Substitutions in a minibinder against an FCD domain-containing protein

The target is an FCD domain-containing protein from Saccharospirillum, possibly represented here by just one domain. The site of interest is a mostly helical surface that mixes nonpolar and charged side chains.

Target sequence: MKAERMSDQVARVVEKAITEGQYPVGSQLPPERELAVKLGVSRPTLRQALGTLAARGWLESRQGGGHRVCQHLGDGFSDPLLALLSTDKDYQYDILEYRNALEGMAAWYAALRATDADRHRLRACVAELERSHQAGNAAEQARADAEFHLAIAEASHNAVLLHNMKALFKVLASSIAESVFQIAGKGDTADRLLEQHQRLLEAIMSGDAVAAQQASQTHLGFVESCLNESHRQGRQRQRGLQAFKVMPG

The binder is a 71-residue minibinder with two main helices.

Starting sequence: GKEELEAKLEYLKQRIFGLYIEIMDVMEKKMDVPPDSELGIKYQARYDALIKEIARLFREWKKTKRELEAL

Here is the predicted structure of the unmutated complex.
């Protein structure tokens, strides 16, 4: 078995530090010399590791050297416009219109193309949404919500649509989680979201593409209305917007 | 006091967001490999561990929020 290169090991260490919050999204990494000493590696090894992370979209190189943690982590492919739009409240409504187009068509094609395996997975996703709802766990609800929408995209059997849905949800992970935290404090809102997910599942299972697209649009329209209320409250408080940007405290 | 509880709520939320970003990455990697492969098993274990930690932090967040509301 071929031994892993030291630079790959270092890249994983830095990646883990980013995901565990030691280097927050948008922050500057220490200078290469300082970081190499901390990690106990040569500067060329560190430079190669940081180059790998930059190529994968984790870091941005800066003028004069140095690296900053990218705002949209993980996937080396990201639409920079989508990442920018997800971080600015003025563009949150533009992003919902875009989600509506993508997720509406995902639901449409899922209703037409879902296999028995897809339908089984979709039922399991909604069951998890029901369980997390009863437990009152907003973090589990956010995870289950993302899984359900990605499972719909899988069931559409459109590889380009699925790829774009994956990229979009990774970029929006913090925004989606923040919305669920804001909504979780309102019991009627959480009940409405679950009902909408159940109706969307039923429409897909029935094979009715028009009904599936409509259920998706109704769901995202409700999400939009919830963000309108949060936006008014957020202007009086800035914490929601700052949390979305993942700023260090 | 009130300021301390508010600071704790924000701290817990930031930790949960960081772990949630990792969950989304692991979920994508998990989807890209066979679930019974060596990588699939490894990614599933990491995914499960992250879910447990986020659930733990969220329970602490809810407890802290109730303490703040009791003031």
């Amino acid at each position: 078995m071929k031994a892993e290169r030291m630079s790959d090991q270092v890249a994983r260490v830095v990646e883990k530090a980013i995901t565990e919050g030691q280097y927050p999204v948008g922050s500057q990494l220490p200078p290469e010399r300082e970081l190499a000493v901390k990690l106990g590696v040569s500067r060329p090894t560190l430079r190669q590791a940081l180059g790998t992370l930059a190529a994968r979209g984790w870091l941005e190189s800066r003028q004069g050297g140095g690296h900053r943690v990218c705002q949209h982590l993980g996937d080396g492919f990201s639409d920079p416009l989508l990442a920018l739009l997800s971080t600015d409240k003025d563009y949150q409504y533009d992003i919902l219109e875009y989600r509506n187009a993508l997720e509406g068509m995902a639901a449409w094609y899922a209703a037409l193309r879902a296999t028995d395996a897809d339908r089984h997975r979709l039922r399991a996703c909604v069951a998890e949404l029901e369980r997390s709802h009863q437990a009152g766990n907003a973090a589990e609800q956010a995870r289950a919500d993302a899984e359900f929408h990605l499972a719909i995209a899988e069931a559409s059997h459109n590889a380009v649509l699925l790829h774009n849905m994956k990229a979009l949800f990774k970029v929006l992970a913090s925004s989606i989680a923040e919305s669920v935290f804001q909504i979780a404090g309102k019991g009627d809102t959480a009940d409405r979201l679950l009902e909408q997910h159940q109706r969307l599942l039923e429409a897909i299972m029935s094979g009715d593409a028009v009904a599936a697209q409509q259920a998706s649009q109704t769901h995202l329209g409700f999400v939009e209305s919830c963000l309108n209320e949060s936006h008014r409250q957020g202007r009086q408080r800035q914490r929601g917007l700052q949390a979305f940007k993942v700023m260090p405290g | 006091g009130k300021e301390e509880l508010e600071a704790k709520l924000e701290y817990l939320k930031q930790r949960i967001f960081g772990l949630y970003i990792e969950i989304m990455d692991v979920m994508e990697k998990k989807m890209d490999v066979p679930p019974d492969s060596e990588l699939g098993i490894k990614y599933q274990a990491r995914y499960d561990a992250l879910i447990k930690e986020i659930a733990r932090l969220f329970r602490e967040w809810k407890k802290t929020k109730r303490e703040l509301e009791a003031l």

Every structure and every effect on binding described here is predicted by computation rather than measured. The starting design has no reliably predicted position on the target. Each candidate makes one substitution in the template, meaning the best binder so far, and replaces that template only if it ranks higher.

1. Will the target be bound less tightly after E6D? Prediction: No, about equally tightly. This substitution, early in the binder's first helix, shortens an acidic side chain by one carbon and keeps its charge. Neither version can be placed on the target with confidence, so there are no contacts to compare. The starting design remains the template.

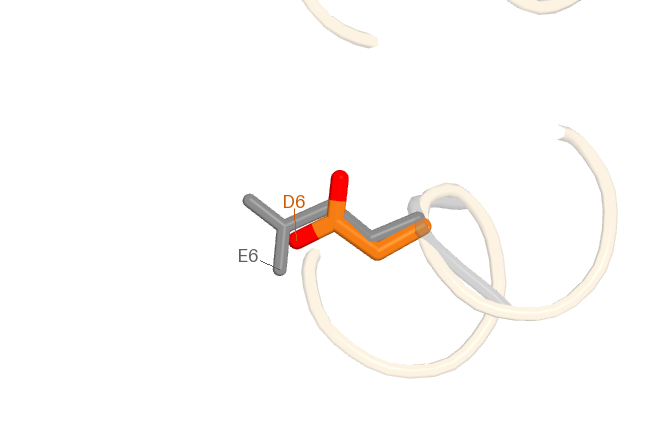
E6D, with the old side chain in gray and the new in orange; target residues, blue in close-ups, are too distant to be drawn here. Dashes in these pictures mark polar contacts in a single prediction; some don't hold up in repeat predictions, and the text doesn't count them.

2. Might the Q14F variant be expected to bind the target more poorly? Prediction: No; binding should be similar. A polar amide on the first helix becomes an aromatic ring, yet the binder's placement stays uncertain. Extra hydrophobic surface generally helps only where it meets a matching surface. The template keeps Q14.

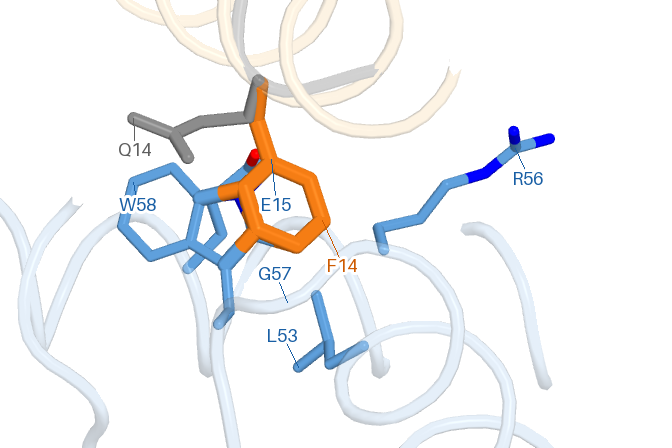
Q14F, shown with target residues E15, L53, R56, G57 and W58.

3. Does I16L impair binding to the target? Prediction: No; binding is left much as it was. Leucine has the same size and nonpolar character as isoleucine but branches farther from the backbone. This reshaping on the first helix leaves the binder without a dependable docking position, and it is not carried forward.

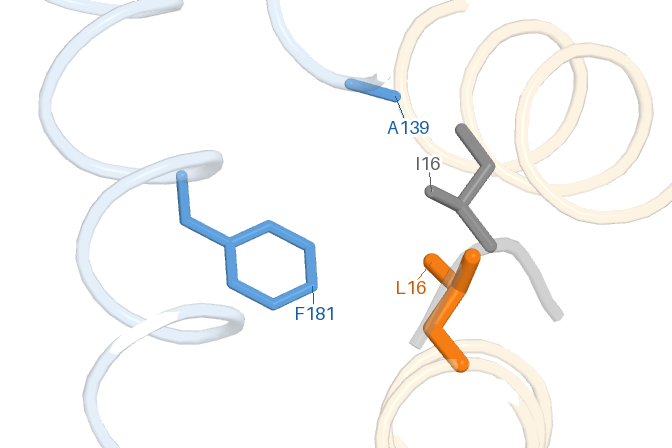
I16L, shown with target residues A139 and F181.

4. Is W61Y likely to strengthen binding? Prediction: No, it probably weakens it. Tyrosine puts a smaller, more polar aromatic group on the binder's second helix. Lost nonpolar surface may matter, but with neither design reliably docked, no contact can account for the decline. W61 stays.

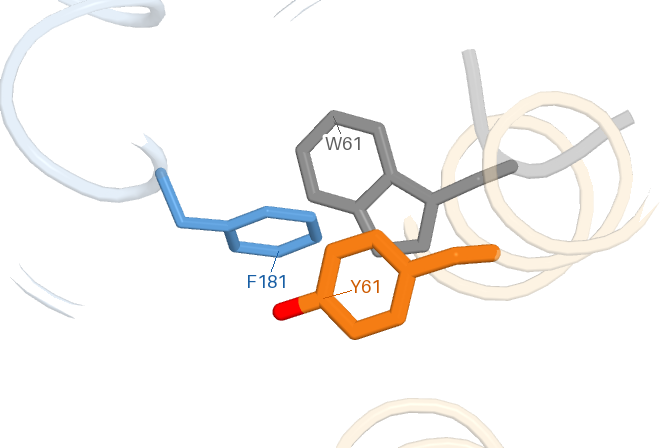
W61Y, shown with target residue F181.

5. Will the target be held less tightly after E28I? Prediction: No, far more tightly. The binder now takes up a well-defined position, with I28 on its first helix resting against target K166 and K170. Glutamate might seem the natural partner for two lysines, but each lysine carries its charge on a long hydrocarbon stem. A compact nonpolar side chain plausibly suits those stems. E28I enters the template.

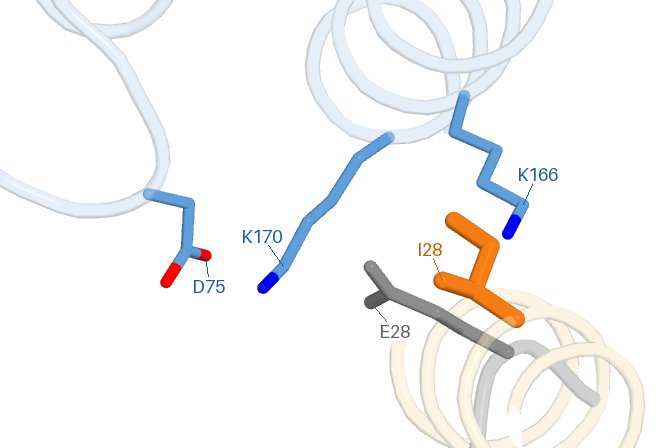
E28I, shown with target residues D75, K166 and K170.

6. Might the I28Y variant be expected to bind more poorly? Prediction: Yes, much poorer binding is expected. Where isoleucine lies against target K166 and K170, tyrosine leaves the whole binder without a trustworthy placement. Its long, rigid ring may not fit the space beside the two lysines. The template retains I28.

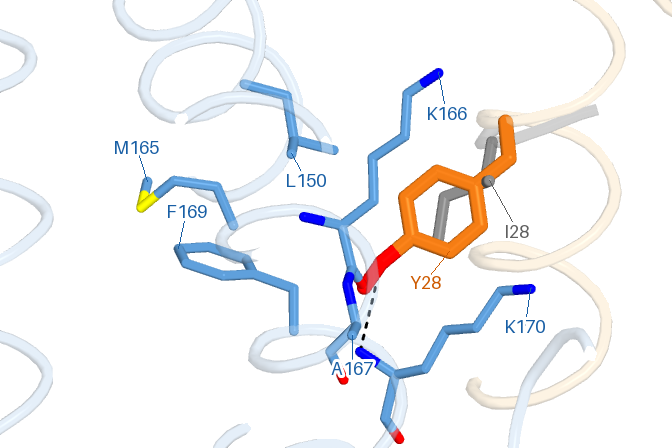
I28Y, shown with target residues including K166, F169 and K170.

7. Does I54M impair binding of this binder to the target? Prediction: No, it improves binding. On the second helix, isoleucine only grazes target A139, whereas the longer, more flexible methionine settles against it. Binder Y20 also shifts: its hydrogen bond moves from the backbone of target A139 to that of A142, and it trades packing against A139 and V180 for A173. Better reach, this rearrangement or both could explain the gain. I54M is carried forward.

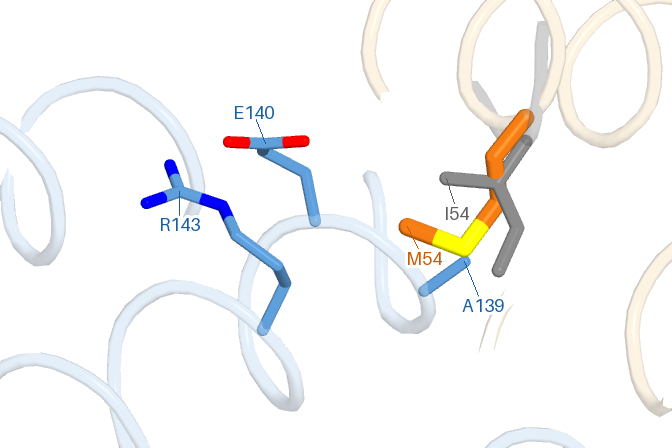
I54M, shown with target residues A139, E140 and R143.

8. Is K13I likely to strengthen binding? Prediction: No, it probably weakens it greatly. Both side chains, on the first helix, lie against target F181, so the contacts do not explain the loss. Isoleucine gives up lysine's length and positive charge, either of which could matter even beside an aromatic ring. K13 stays.

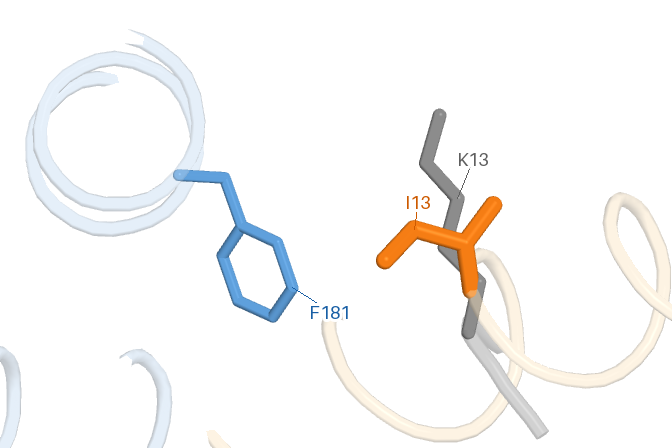
K13I, shown with target residue F181.

9. Will the target be bound less tightly after I51N? Prediction: No, about as tightly as before. Asparagine preserves this second-helix position's packing against target R143 and adds a hydrogen bond to it. Elsewhere, binder A55 gains contact with target E140, while binder I21 loses target S174. A new hydrogen bond may merely repay the cost of taking polar groups out of water. The template keeps I51.

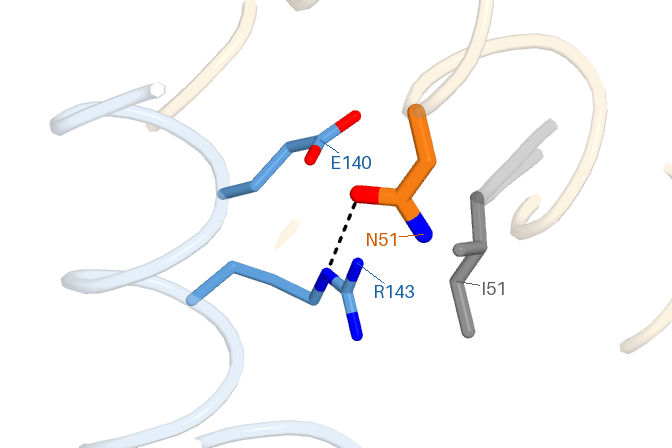
I51N, shown with target residues E140 and R143.

10. Might the W61L variant be expected to bind the target more poorly? Prediction: Yes, far poorer binding is expected. Leucine still touches target F181, and binder F17 and I21 even gain contacts with target S174 and A173, respectively. The contacts alone therefore do not explain the drop. Since tyrosine also fares worse here, the breadth of tryptophan's double ring may be what counts. W61 is retained.

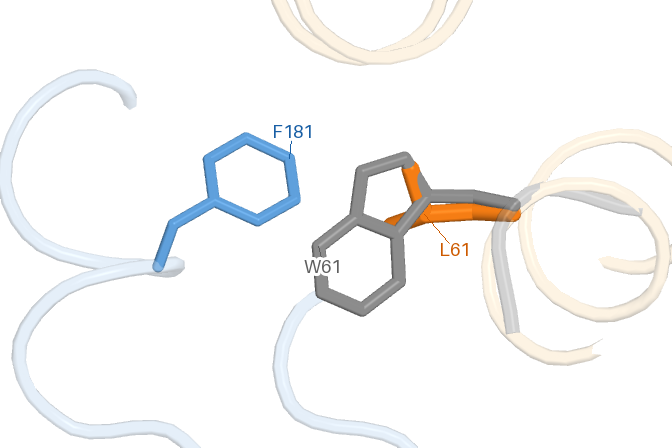
W61L, shown with target residue F181.

11. Does M31E impair binding? Prediction: Yes, binding is severely impaired. Methionine, late in the first helix, nestles against target L150, E154 and K166. Glutamate gives up that packing and forms a salt bridge with target R121, but also brings its negative charge close to E154. Binder M27 gains target L150, while binder I23 loses target R143. Repulsion and lost packing probably outweigh the salt bridge, and the template is unchanged.

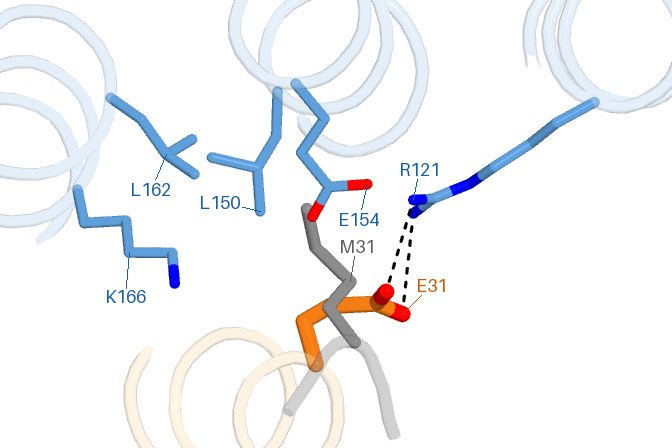
M31E, shown with target residues R121, L150, E154, L162 and K166.

12. Is M31L likely to strengthen binding? Prediction: No, it probably weakens it. Leucine meets the same target residues as methionine, L150, E154 and K166, while binder M27 gains target L150 and binder I21 loses target S174. The penalty is smaller than with glutamate, which suggests that nonpolar character helps and that methionine's unbranched shape fits best of the three. M31 stays.

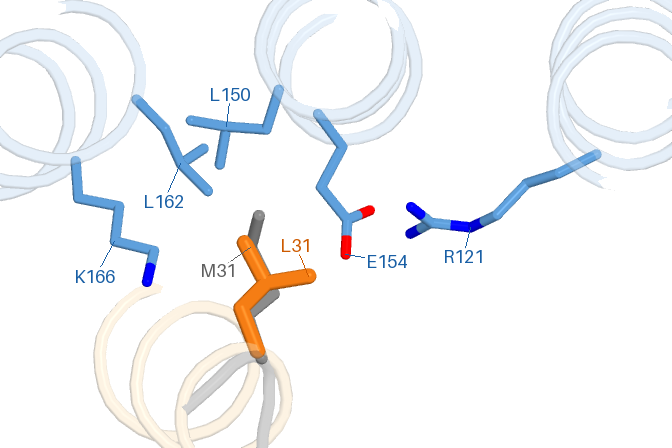
M31L, shown with target residues R121, L150, E154, L162 and K166.

13. Will the target be held less tightly after I28W? Prediction: Yes, much less tightly. With tryptophan replacing the isoleucine that meets target K166 and K170, the binder can no longer be placed reliably. Taken with the glutamate and tyrosine versions, this suggests a position that needs modest size as well as nonpolar character. The template keeps I28.

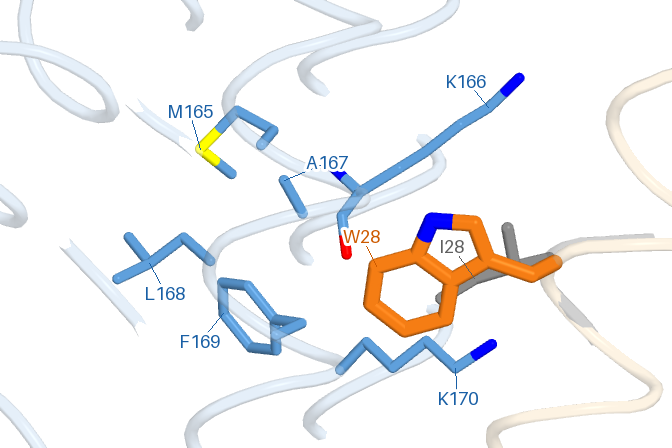
I28W, shown with target residues M165 through K170.

14. Might the M27Q variant be expected to bind more poorly? Prediction: Yes, poorer binding is expected. Methionine on the first helix leans against target E147, whereas glutamine only brushes E147 and L150. The two side chains are similar in length, so the likely cost is exchanging a nonpolar tip for an amide that finds no hydrogen bond on the target. M27 remains.

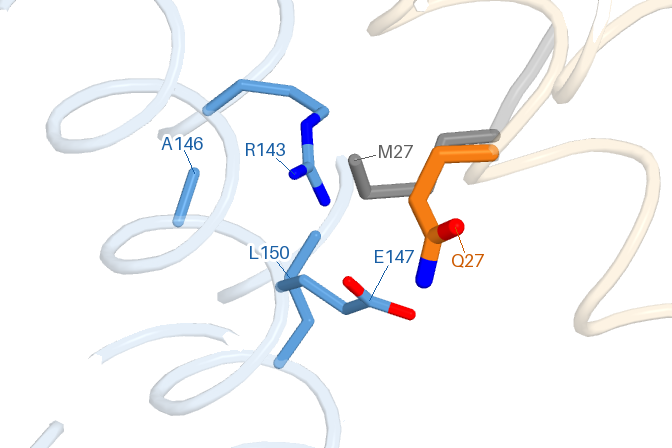
M27Q, shown with target residues R143, A146, E147 and L150.

15. Does F17K impair binding to the target? Prediction: No, it improves binding. Phenylalanine on the first helix contacts target A177, E178 and F181. Lysine loses F181 but still lies against A177 and forms a salt bridge with E178, while binder I21 gains target A173. Lysine seems to serve both neighbors, offering its stem to the alanine and its charge to the glutamate. F17K joins the template.

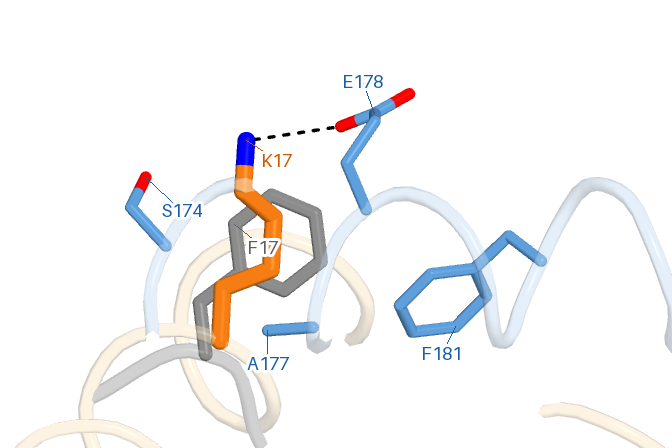
F17K, shown with target residues S174, A177, E178 and F181.

16. Is Y20I likely to strengthen binding? Prediction: No, it is probably neutral. Tyrosine on the first helix hydrogen-bonds to the backbone of target A142 and touches A142, R143, A173, I176 and A177. Isoleucine reaches just A177 and V180. Binder M27 gains target A146 and L150, and binder D25 loses its salt bridge to target K170. The new packing may compensate, though the contacts do not clearly explain the even result. Y20 stays.

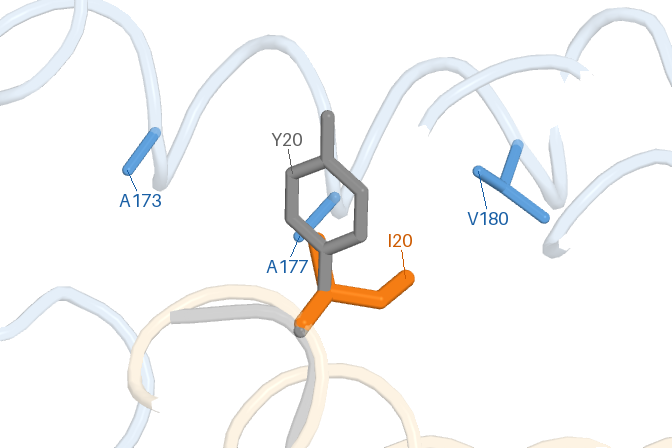
Y20I, shown with target residues A173, A177 and V180.

17. Will the target be bound less tightly after I16V? Prediction: No, more tightly. Valine is one carbon smaller and still rests against target F181, while on the other helix the backbone of binder A55 gains a hydrogen bond to target N137. The smaller side chain may let the binder seat itself better. The neutral I16L candidate offers little comparison, since its template has no settled placement. I16V is carried forward.

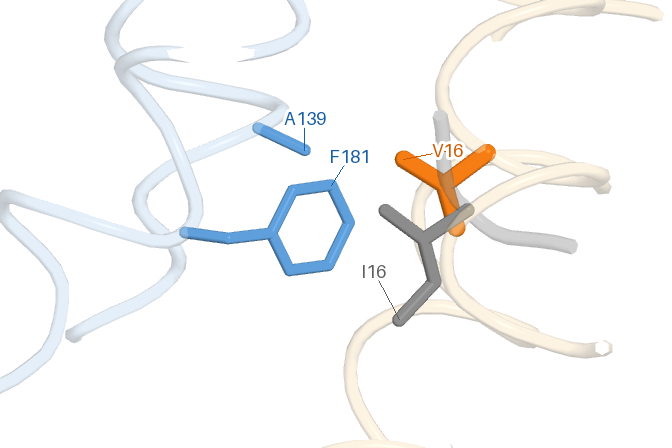
I16V, shown with target residues A139 and F181.

18. Might the A55S variant be expected to bind the target more poorly? Prediction: No; binding should be similar. Serine keeps alanine's packing against target E140 and adds a hydrogen bond to it, but the backbone hydrogen bond to target N137 disappears. One polar contact appears to offset the other, and the template retains A55.

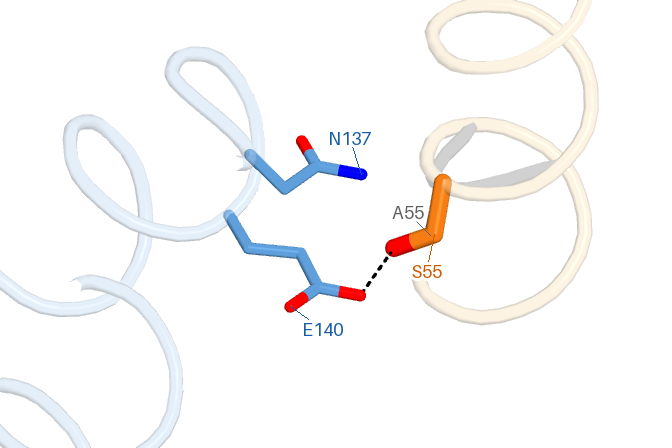
A55S, shown with target residues N137 and E140.

The best design overall is candidate 17, which combines E28I, I54M, F17K and I16V. It ranks far above the starting design, and its interface is predicted with confidence.

Final sequence: GKEELEAKLEYLKQRVKGLYIEIMDVMIKKMDVPPDSELGIKYQARYDALIKEMARLFREWKKTKRELEAL

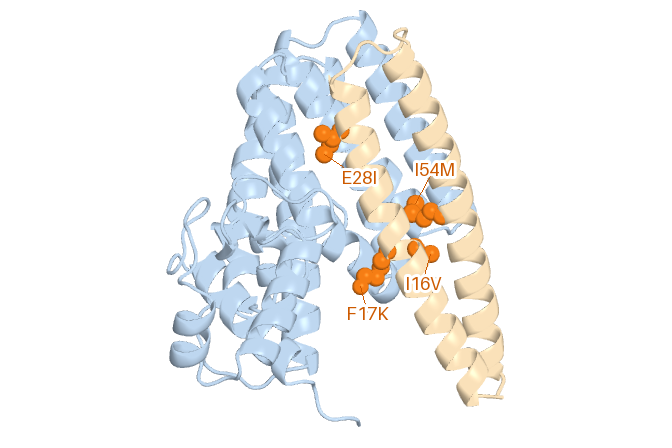
The whole final complex, with the target in pale blue, the binder in pale orange and the side chains that differ from the start as orange spheres.

What, then, does this target want from a binder? Toward the end of the binder's first helix, the predictions favor nonpolar side chains of the appropriate shape, even beside charged residues. Compact I28 suits target K166 and K170, flexible M31 lies against target L150, E154 and K166, and M27 meets target R143 and E147. Binder D25 and D32 pair with the charges of target K170 and K166, respectively, though neither is varied here.

Around target F181, the predictions favor a small valine at binder position 16 and a broad tryptophan at 61. They also favor lysines at 13 and 17, both of which form salt bridges with target E178 in the final model.

Between these patches, methionine is preferred to isoleucine at binder position 54, where it reaches target A139 and R143. Binder Y20 makes extensive contact yet can give way to isoleucine, and positions 51 and 55 accept asparagine and serine, respectively, with little predicted change. The modelled interface also includes binder M24 against target A146, F169 and A173, binder Y47 hydrogen-bonded to target R143 and E147, and binder F58 spanning target N137 to A139, V180 and F181, but no candidate tests their importance.

The predictions argue against glutamate or bulky aromatics at binder position 28, glutamate or leucine at 31, glutamine at 27, isoleucine at 13, and tyrosine or leucine at 61. They also suggest judging a new hydrogen bond or salt bridge by the packing it displaces and the charges around it, since adding one does not by itself bring tighter predicted binding.